# Designing a nanobody against a putative small protein

The target is a putative small protein, or possibly one domain of it, and the binder is a nanobody (VHH).

Target sequence: MDINRNLSKEPESLFYYQPGDLVILKHAELNSPIMLVQEKVTRQFKQGGKICDMFKGMKCIWFDKNNVLQEAIFSTKDLQLYK

Starting binder: EVQLVESGGGLVQAGDSLRLSCTASGRSLSAYNVAWFRQAPGKEREFVSVIIIIVGRTDYADSVRGRFSISADSAKNTVYLQMNSLKPEDTAVYYCAVGDLFSLDFEKGPEEYDHWGQGTQVTVSS

In silico complex, binder last:
Amino acid sequence: MDINRNLSKEPESLFYYQPGDLVILKHAELNSPIMLVQEKVTRQFKQGGKICDMFKGMKCIWFDKNNVLQEAIFSTKDLQLYK
Amino acid sequence: EVQLVESGGGLVQAGDSLRLSCTASGRSLSAYNVAWFRQAPGKEREFVSVIIIIVGRTDYADSVRGRFSISADSAKNTVYLQMNSLKPEDTAVYYCAVGDLFSLDFEKGPEEYDHWGQGTQVTVSS
Repeated sequence: MDINRNLSKEPESLFYYQPGDLVILKHAELNSPIMLVQEKVTRQFKQGGKICDMFKGMKCIWFDKNNVLQEAIFSTKDLQLYK
Repeated sequence: EVQLVESGGGLVQAGDSLRLSCTASGRSLSAYNVAWFRQAPGKEREFVSVIIIIVGRTDYADSVRGRFSISADSAKNTVYLQMNSLKPEDTAVYYCAVGDLFSLDFEKGPEEYDHWGQGTQVTVSS
């Protein structure tokens, strides 16, 4: 256990989020649902004639305004820890 | 696995309004950026409008700003394009599109979209 990392403040500096983290969309304030991070996702792309793997984002789940479970892949640049 | 079906196109006169619908199956649209593009004969697809449903943000091409309005009804898994004050230059096949990656940036390039509907024809006569 890392008491100095005591969650409250490492969030914005993380390159990745951890499964189980609660996140919201940056700059969306009251419009963002609270979402649960499930896993890291990667995507393949071509660069210089090679196929490369690139970190794509974090798969998150949440309930929408109709209480239906939703999932999507979010770029970490758009996320911040909820707490 | 997601399928998109556009409807609501037709032949109208300049100054008229039309409302296009894009209904999805196989995936909820509320999780992603949903865009309308259009393609006139002999031209490349051009961006018309985009909505980021989860946060309710929208953007428009300059050529349609103030005349077109994009909206969503998440319960029906449907995105609408309300087109007012139509002009002959709005004549095109209109497509809706959705990508596999969510972003808070308005994605206006067609290459950012992985799934497309069949299109609906809008024809505006003078």

Numbering runs sequentially along each chain, without an antibody scheme. The target's site combines strand residues (L25, K56, W62 and Q70 to F74), loop residues (H27, A28, P33 and S75) and helical residues (K77 and D78). All three of the binder's CDR loops reach it.

Every structure and effect described here is computed from a model of the complex, and none is measured. Each round edits the best design so far, called the reference, and is compared with it.

## CDR2 and CDR3 across the site

Round 1 combines V55->M in CDR2 with F102->I in CDR3, and for binding the pair is predicted to be beneficial. V55 rests against the target's A28, whereas the longer M55 reaches L25 and D78 and makes a backbone hydrogen bond with E29. I102 trades the target's L25 for A72, keeps F74, and adds a backbone hydrogen bond with S75 to the one with I73. Isoleucine favors extended backbones, which may suit pairing with a strand, but this round cannot divide the credit. Both edits enter the reference.

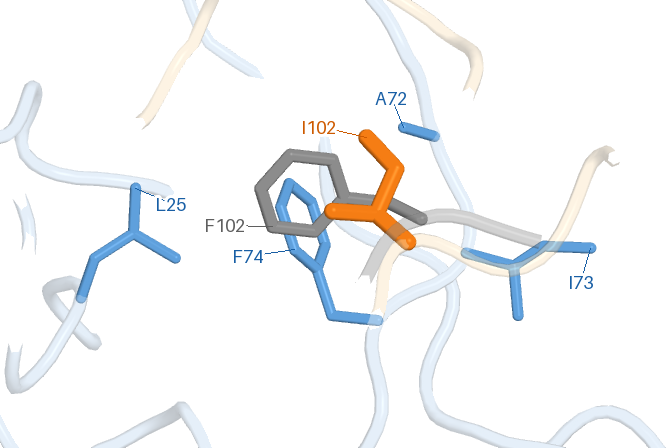
F102->I beside target L25, A72, I73 and F74, with the old side chain gray, the new one orange and the target's residues blue. Each close-up shows one of several predicted models, with close polar atoms joined by dashes; only those that persist from model to model count as bonds in the text.

Round 2 makes L101->N in CDR3, and the modelled bond with the target is much weaker than in the reference. Leucine lies against the target's K56, I73 and F74. Asparagine keeps I73 and hydrogen-bonds to the backbone of K56, but loses F74. The new polar bond apparently does not repay the lost hydrophobic contact, and L101 stays.

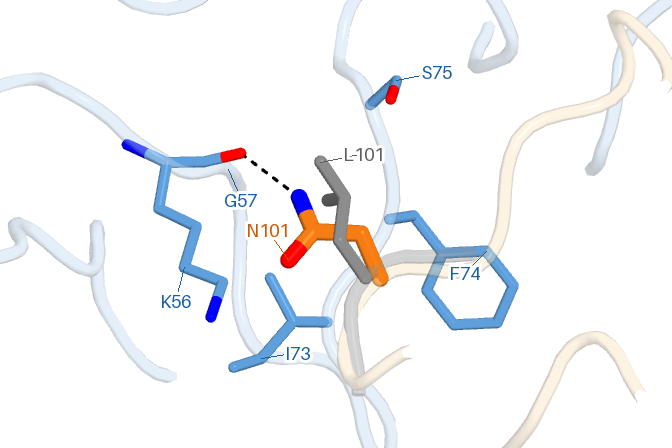
L101->N with target K56, G57, I73, F74 and S75.

Round 3 tries D105->Y, also in CDR3, which is predicted to bind far worse than the reference. The aspartate forms a salt bridge with the target's K77, which an uncharged tyrosine cannot do. The model finds no reliable placement for the variant, so the importance of that charge pair is an inference. D105 is kept.

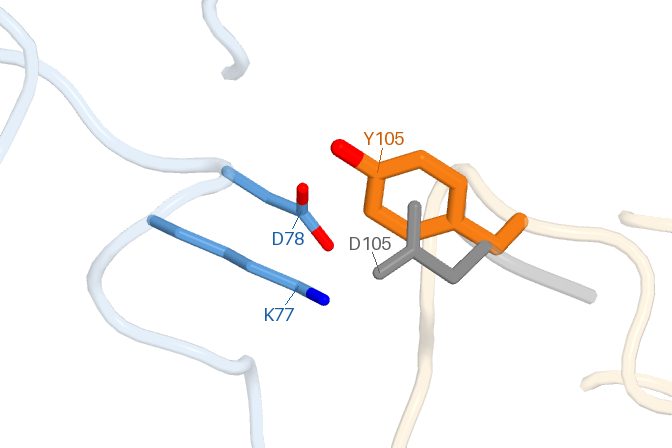
D105->Y with target K77 and D78.

In round 4, introducing I54->V in CDR2 and S103->T in CDR3 increases the predicted affinity. Valine meets the same hydrophobic patch as isoleucine: the target's L25, P33, W62 and F74. Threonine gives up serine's hydrogen bond to the target's K77 and only grazes S75 and D78, while the binder's I102 gains contact with I73. These contacts do not clearly explain the gain, and neither edit is tested alone. Both are carried forward.

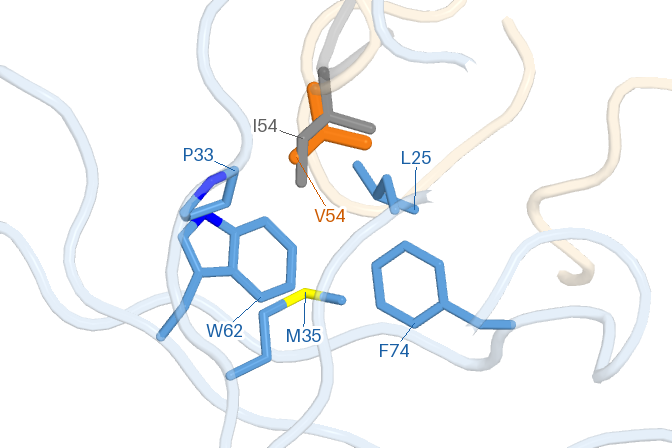
I54->V with target L25, P33, M35, W62 and F74.

## The target's strands and neighboring loops

Round 5 makes I102->F, and the variant is expected to bind far worse. Phenylalanine touches the target's L25 again and keeps the backbone bond with I73, but loses the one with S75. The binder's V54 also leaves P33 and W62, and its R27 loses a hydrogen bond to the backbone of the target's E71. The ring seems to disturb how the loops sit. This single reversal suggests that isoleucine contributed in round 1, and I102 stays.

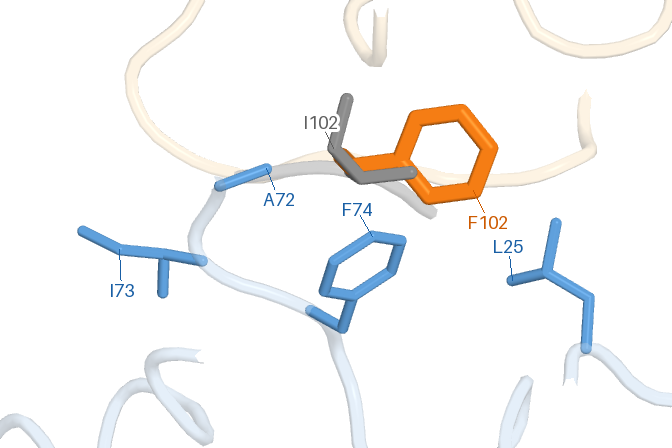
I102->F with target L25, A72, I73 and F74.

Round 6 tests L101->F, which is strongly detrimental to predicted binding. Leucine now contacts the target's K56, I73, F74 and S75. The ring keeps only I73 and turns to the target's V41, R43 and F55. The binder's D100 and D114 gain salt bridges with R43, but its R27 loses E71, and its M55 and R57 lose E29. The larger side chain appears to shift the binder, and the edit is dropped.

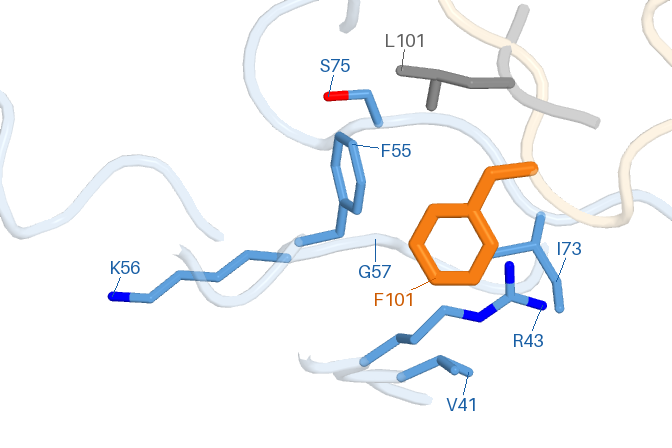
L101->F with target V41, R43, F55, K56, G57, I73 and S75.

Round 7 places G56->V in CDR2, and the computed bond is weaker than in the reference. Glycine only brushes the target's E29 and L30, and valine makes no consistent contact. The nearby binder residue V54 loses L25 and F74, although T103 gains a hydrogen bond to K77. Glycine may allow a loop shape that valine resists, and it is retained.

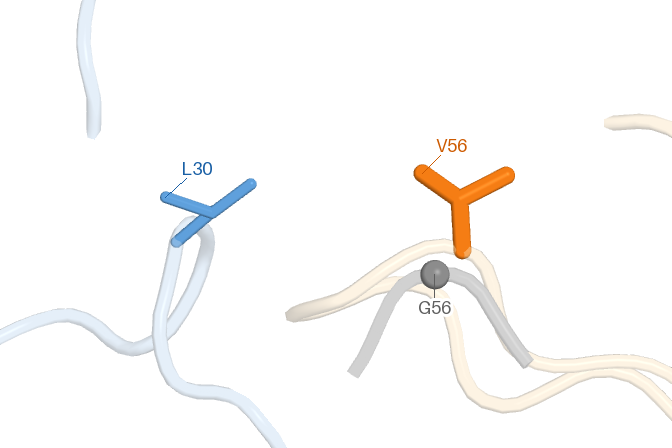
G56->V with target L30.

Round 8 pairs V54->I with I102->E, and the variant is predicted to bind far worse than the reference. The model cannot place it with confidence, so there are no new contacts to read. Isoleucine at 54 was tolerated in earlier designs, which points suspicion at the glutamate, a charge put where the binder meets the target's hydrophobic I73 and F74. That remains an inference, and neither edit is kept.

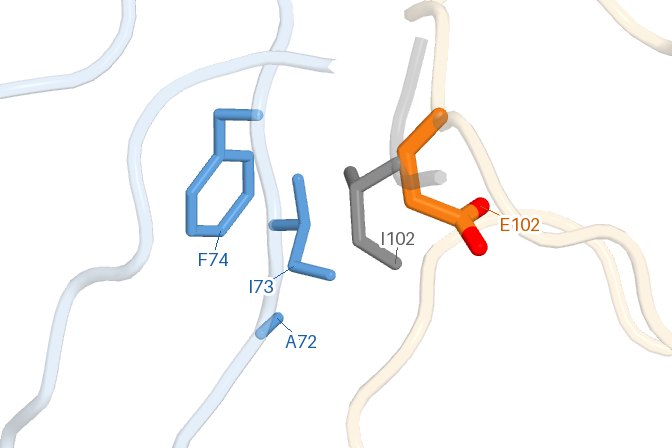
I102->E with target A72, I73 and F74.

In round 9, introducing L101->V sharply decreases the predicted affinity. Valine touches the same four target residues as leucine, so the local contacts do not explain the drop. The losses lie elsewhere: the binder's R27 lets go of E71, V54 of F74, and M55 of the E29 backbone. The reference is unchanged.

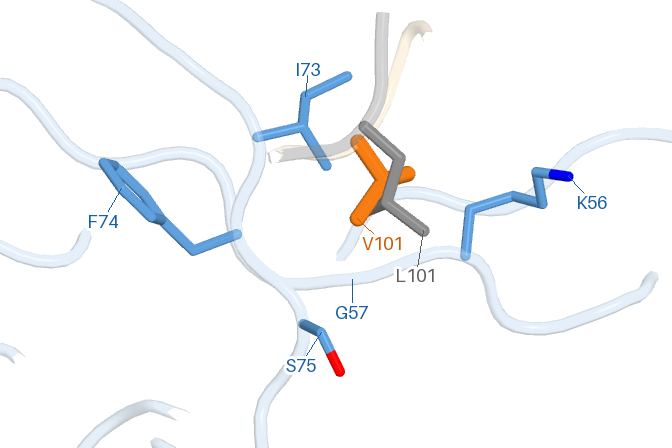
L101->V with target K56, G57, I73, F74 and S75.

## CDR3 near the target's H27, K77 and D78

Round 10 makes L104->Y in CDR3, and the variant is expected to bind better. Both residues lie against the target's H27 and hydrogen-bond to D78 through their backbone. Tyrosine gives up leucine's packing against D78, and the binder's R57 loses its contacts with H27 and E29, while I102 regains A72. An aromatic ring may suit the histidine better, though the contacts alone do not establish this. Y104 joins the reference.

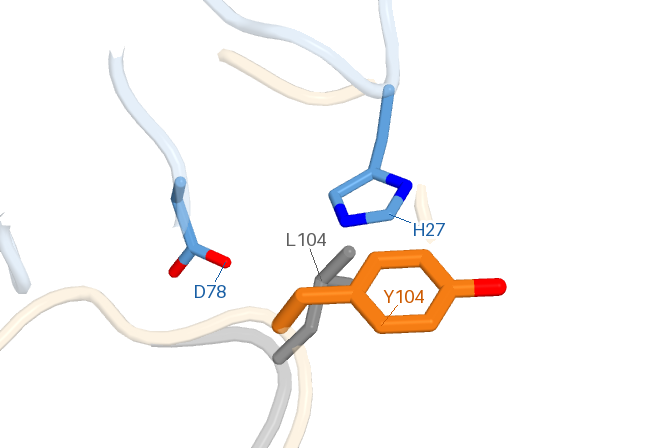
L104->Y with target H27 and D78.

Round 11 combines Y104->H with D105->Y, and the pair is highly detrimental to modelled binding. H104 loses the target's H27 and the backbone bond to D78, which it now only skims. Y105 loses the K77 salt bridge and finds no lasting partner. Since D105->Y alone was costly in round 3, the histidine cannot be judged separately. Both edits are discarded.

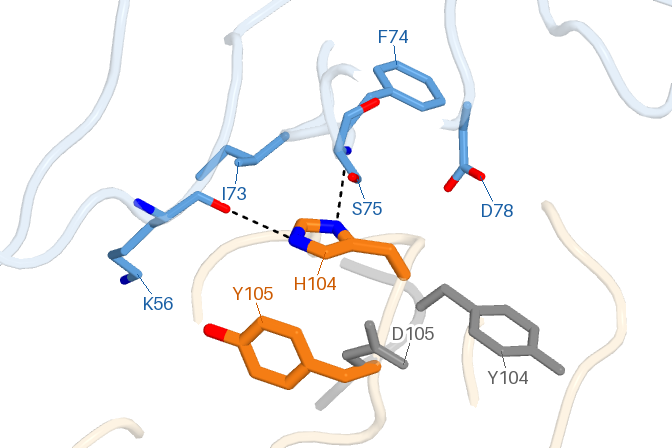
Y104->H and D105->Y with target K56, I73, F74, S75 and D78, the old binder laid onto the new pose.

## Contacts from the three CDR loops

Round 12 joins R27->K in CDR1 to L101->V, and the predicted bond is about as strong as in the reference. Lysine loses arginine's hydrogen bond to the backbone of the target's E71, valine loses F74, and the binder's A31 gains A72. The contacts do not show why valine is tolerated here but not in round 9. Both K27 and Y104 are new since then, so its effect appears to depend on context. The reference stays.

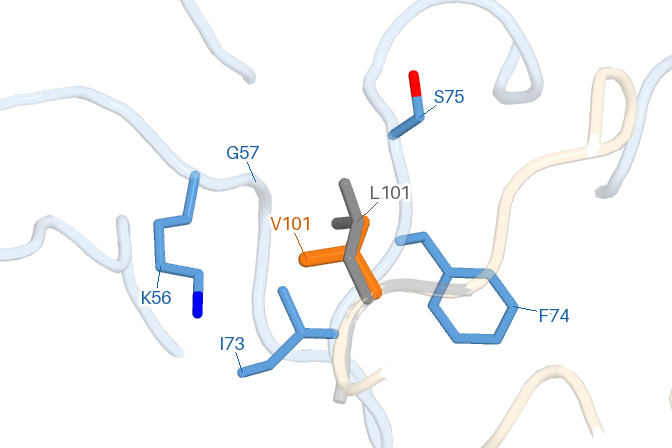
L101->V with target K56, G57, I73, F74 and S75.

Round 13 tries Y104->F, which is predicted to bind about as well as the reference. Phenylalanine preserves the contact with the target's H27 and the backbone bond to D78, though the binder's I102 loses A72. The ring therefore seems to matter more than the hydroxyl. With no gain, Y104 remains.

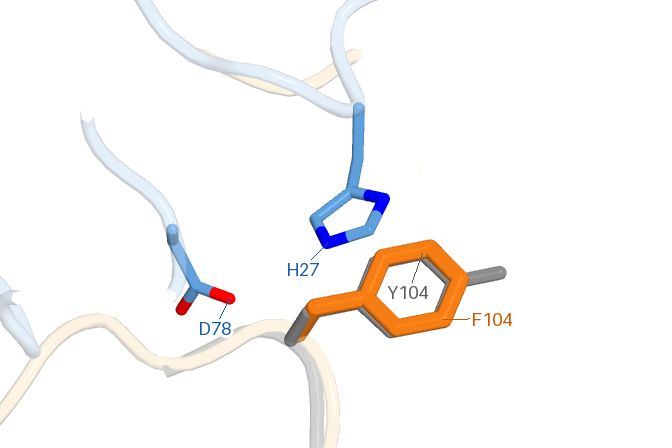
Y104->F with target H27 and D78.

In round 14, introducing V54->A with Y104->F decreases the computed affinity. F104 again keeps tyrosine's contacts, but alanine reaches only the target's F74, leaving L25, P33 and W62. Because Y104->F alone was neutral, the likely cause is a methyl group too small to cover this hydrophobic patch. Neither edit is adopted.

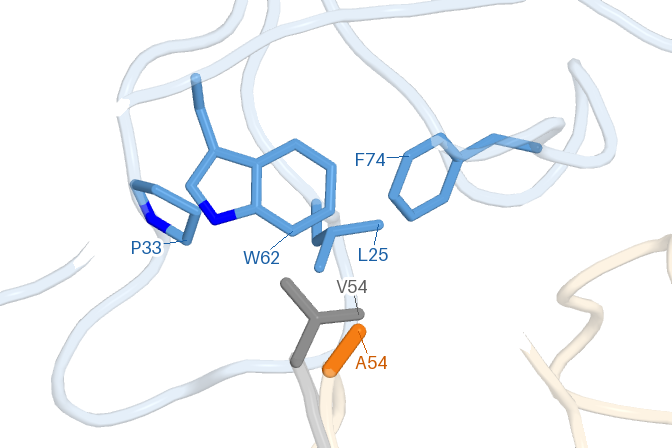
V54->A with target L25, P33, W62 and F74.

Round 15 combines I102->F with D105->K, and the variant is expected to bind far worse. No dependable arrangement of the complex emerges. Phenylalanine was already unfavorable in round 5, and lysine would put a positive charge near the target's K77 in place of a salt bridge. Either or both could be responsible, and both are dropped.

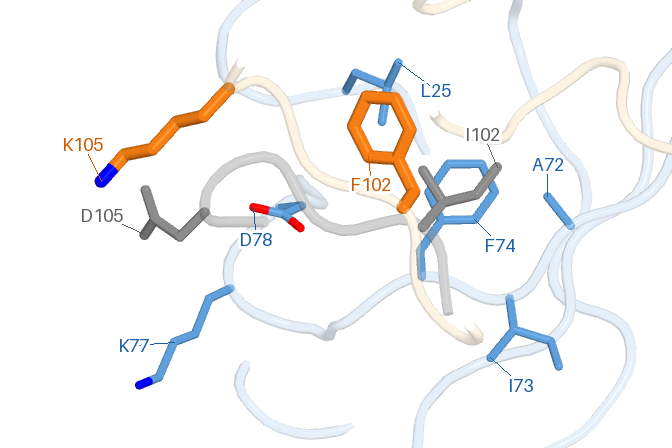
I102->F and D105->K with target L25, A72, I73, F74, K77 and D78.

Round 16 makes L101->T and Y104->Q, a pair predicted to be very detrimental to binding. Threonine keeps the target's I73 and S75 but loses K56 and F74. Glutamine still contacts H27 and D78 and keeps the backbone bond. Making both positions polar may weaken the packing, but the blame cannot be divided. The reference stands.

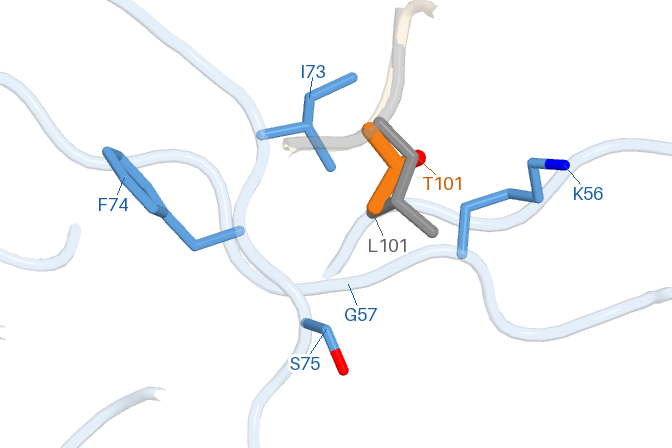
L101->T with target K56, G57, I73, F74 and S75.

## What the target asks of a binder

The best design is the reference from round 10, carrying I54->V, V55->M, F102->I, S103->T and L104->Y. It is predicted to bind far better than the start, with a confidently modelled interface.

Final binder: EVQLVESGGGLVQAGDSLRLSCTASGRSLSAYNVAWFRQAPGKEREFVSVIIIVMGRTDYADSVRGRFSISADSAKNTVYLQMNSLKPEDTAVYYCAVGDLITYDFEKGPEEYDHWGQGTQVTVSS

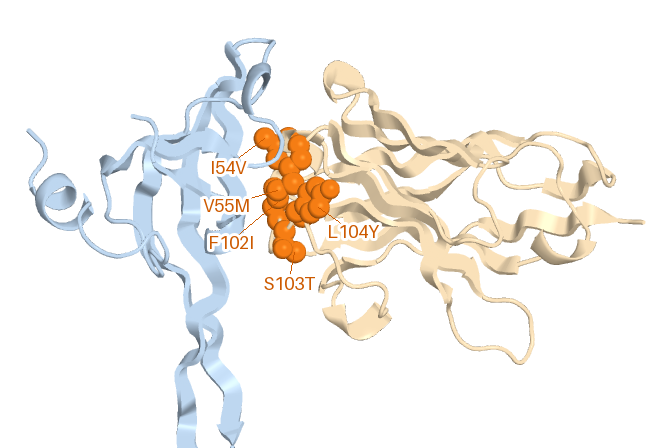
The final complex, with the target pale blue, the binder pale orange and the side chains that differ from the start as orange spheres.

In CDR3, the predictions favor leucine at 101 against the target's K56 and I73 to S75, and isoleucine at 102, whose backbone pairs with I73 and S75. They favor tyrosine or phenylalanine at 104 against the target's H27, and aspartate at 105 opposite K77. In the final model, the binder's D100 also forms a salt bridge with K56, and T103 hydrogen-bonds to D78.

In CDR2, they favor a branched hydrophobic residue at 54 over the target's L25, P33, W62 and F74, and glycine over valine at 56. The binder's M55 lies against L25 and D78, though its own contribution is never isolated. In CDR1, R27 and S28 hydrogen-bond to the target's E71 backbone and Q70.

The predictions argue against polar or aromatic residues at binder position 101, where even valine is risky, and against phenylalanine and probably glutamate at 102. They also disfavor shrinking 54 to alanine or removing the negative charge at 105.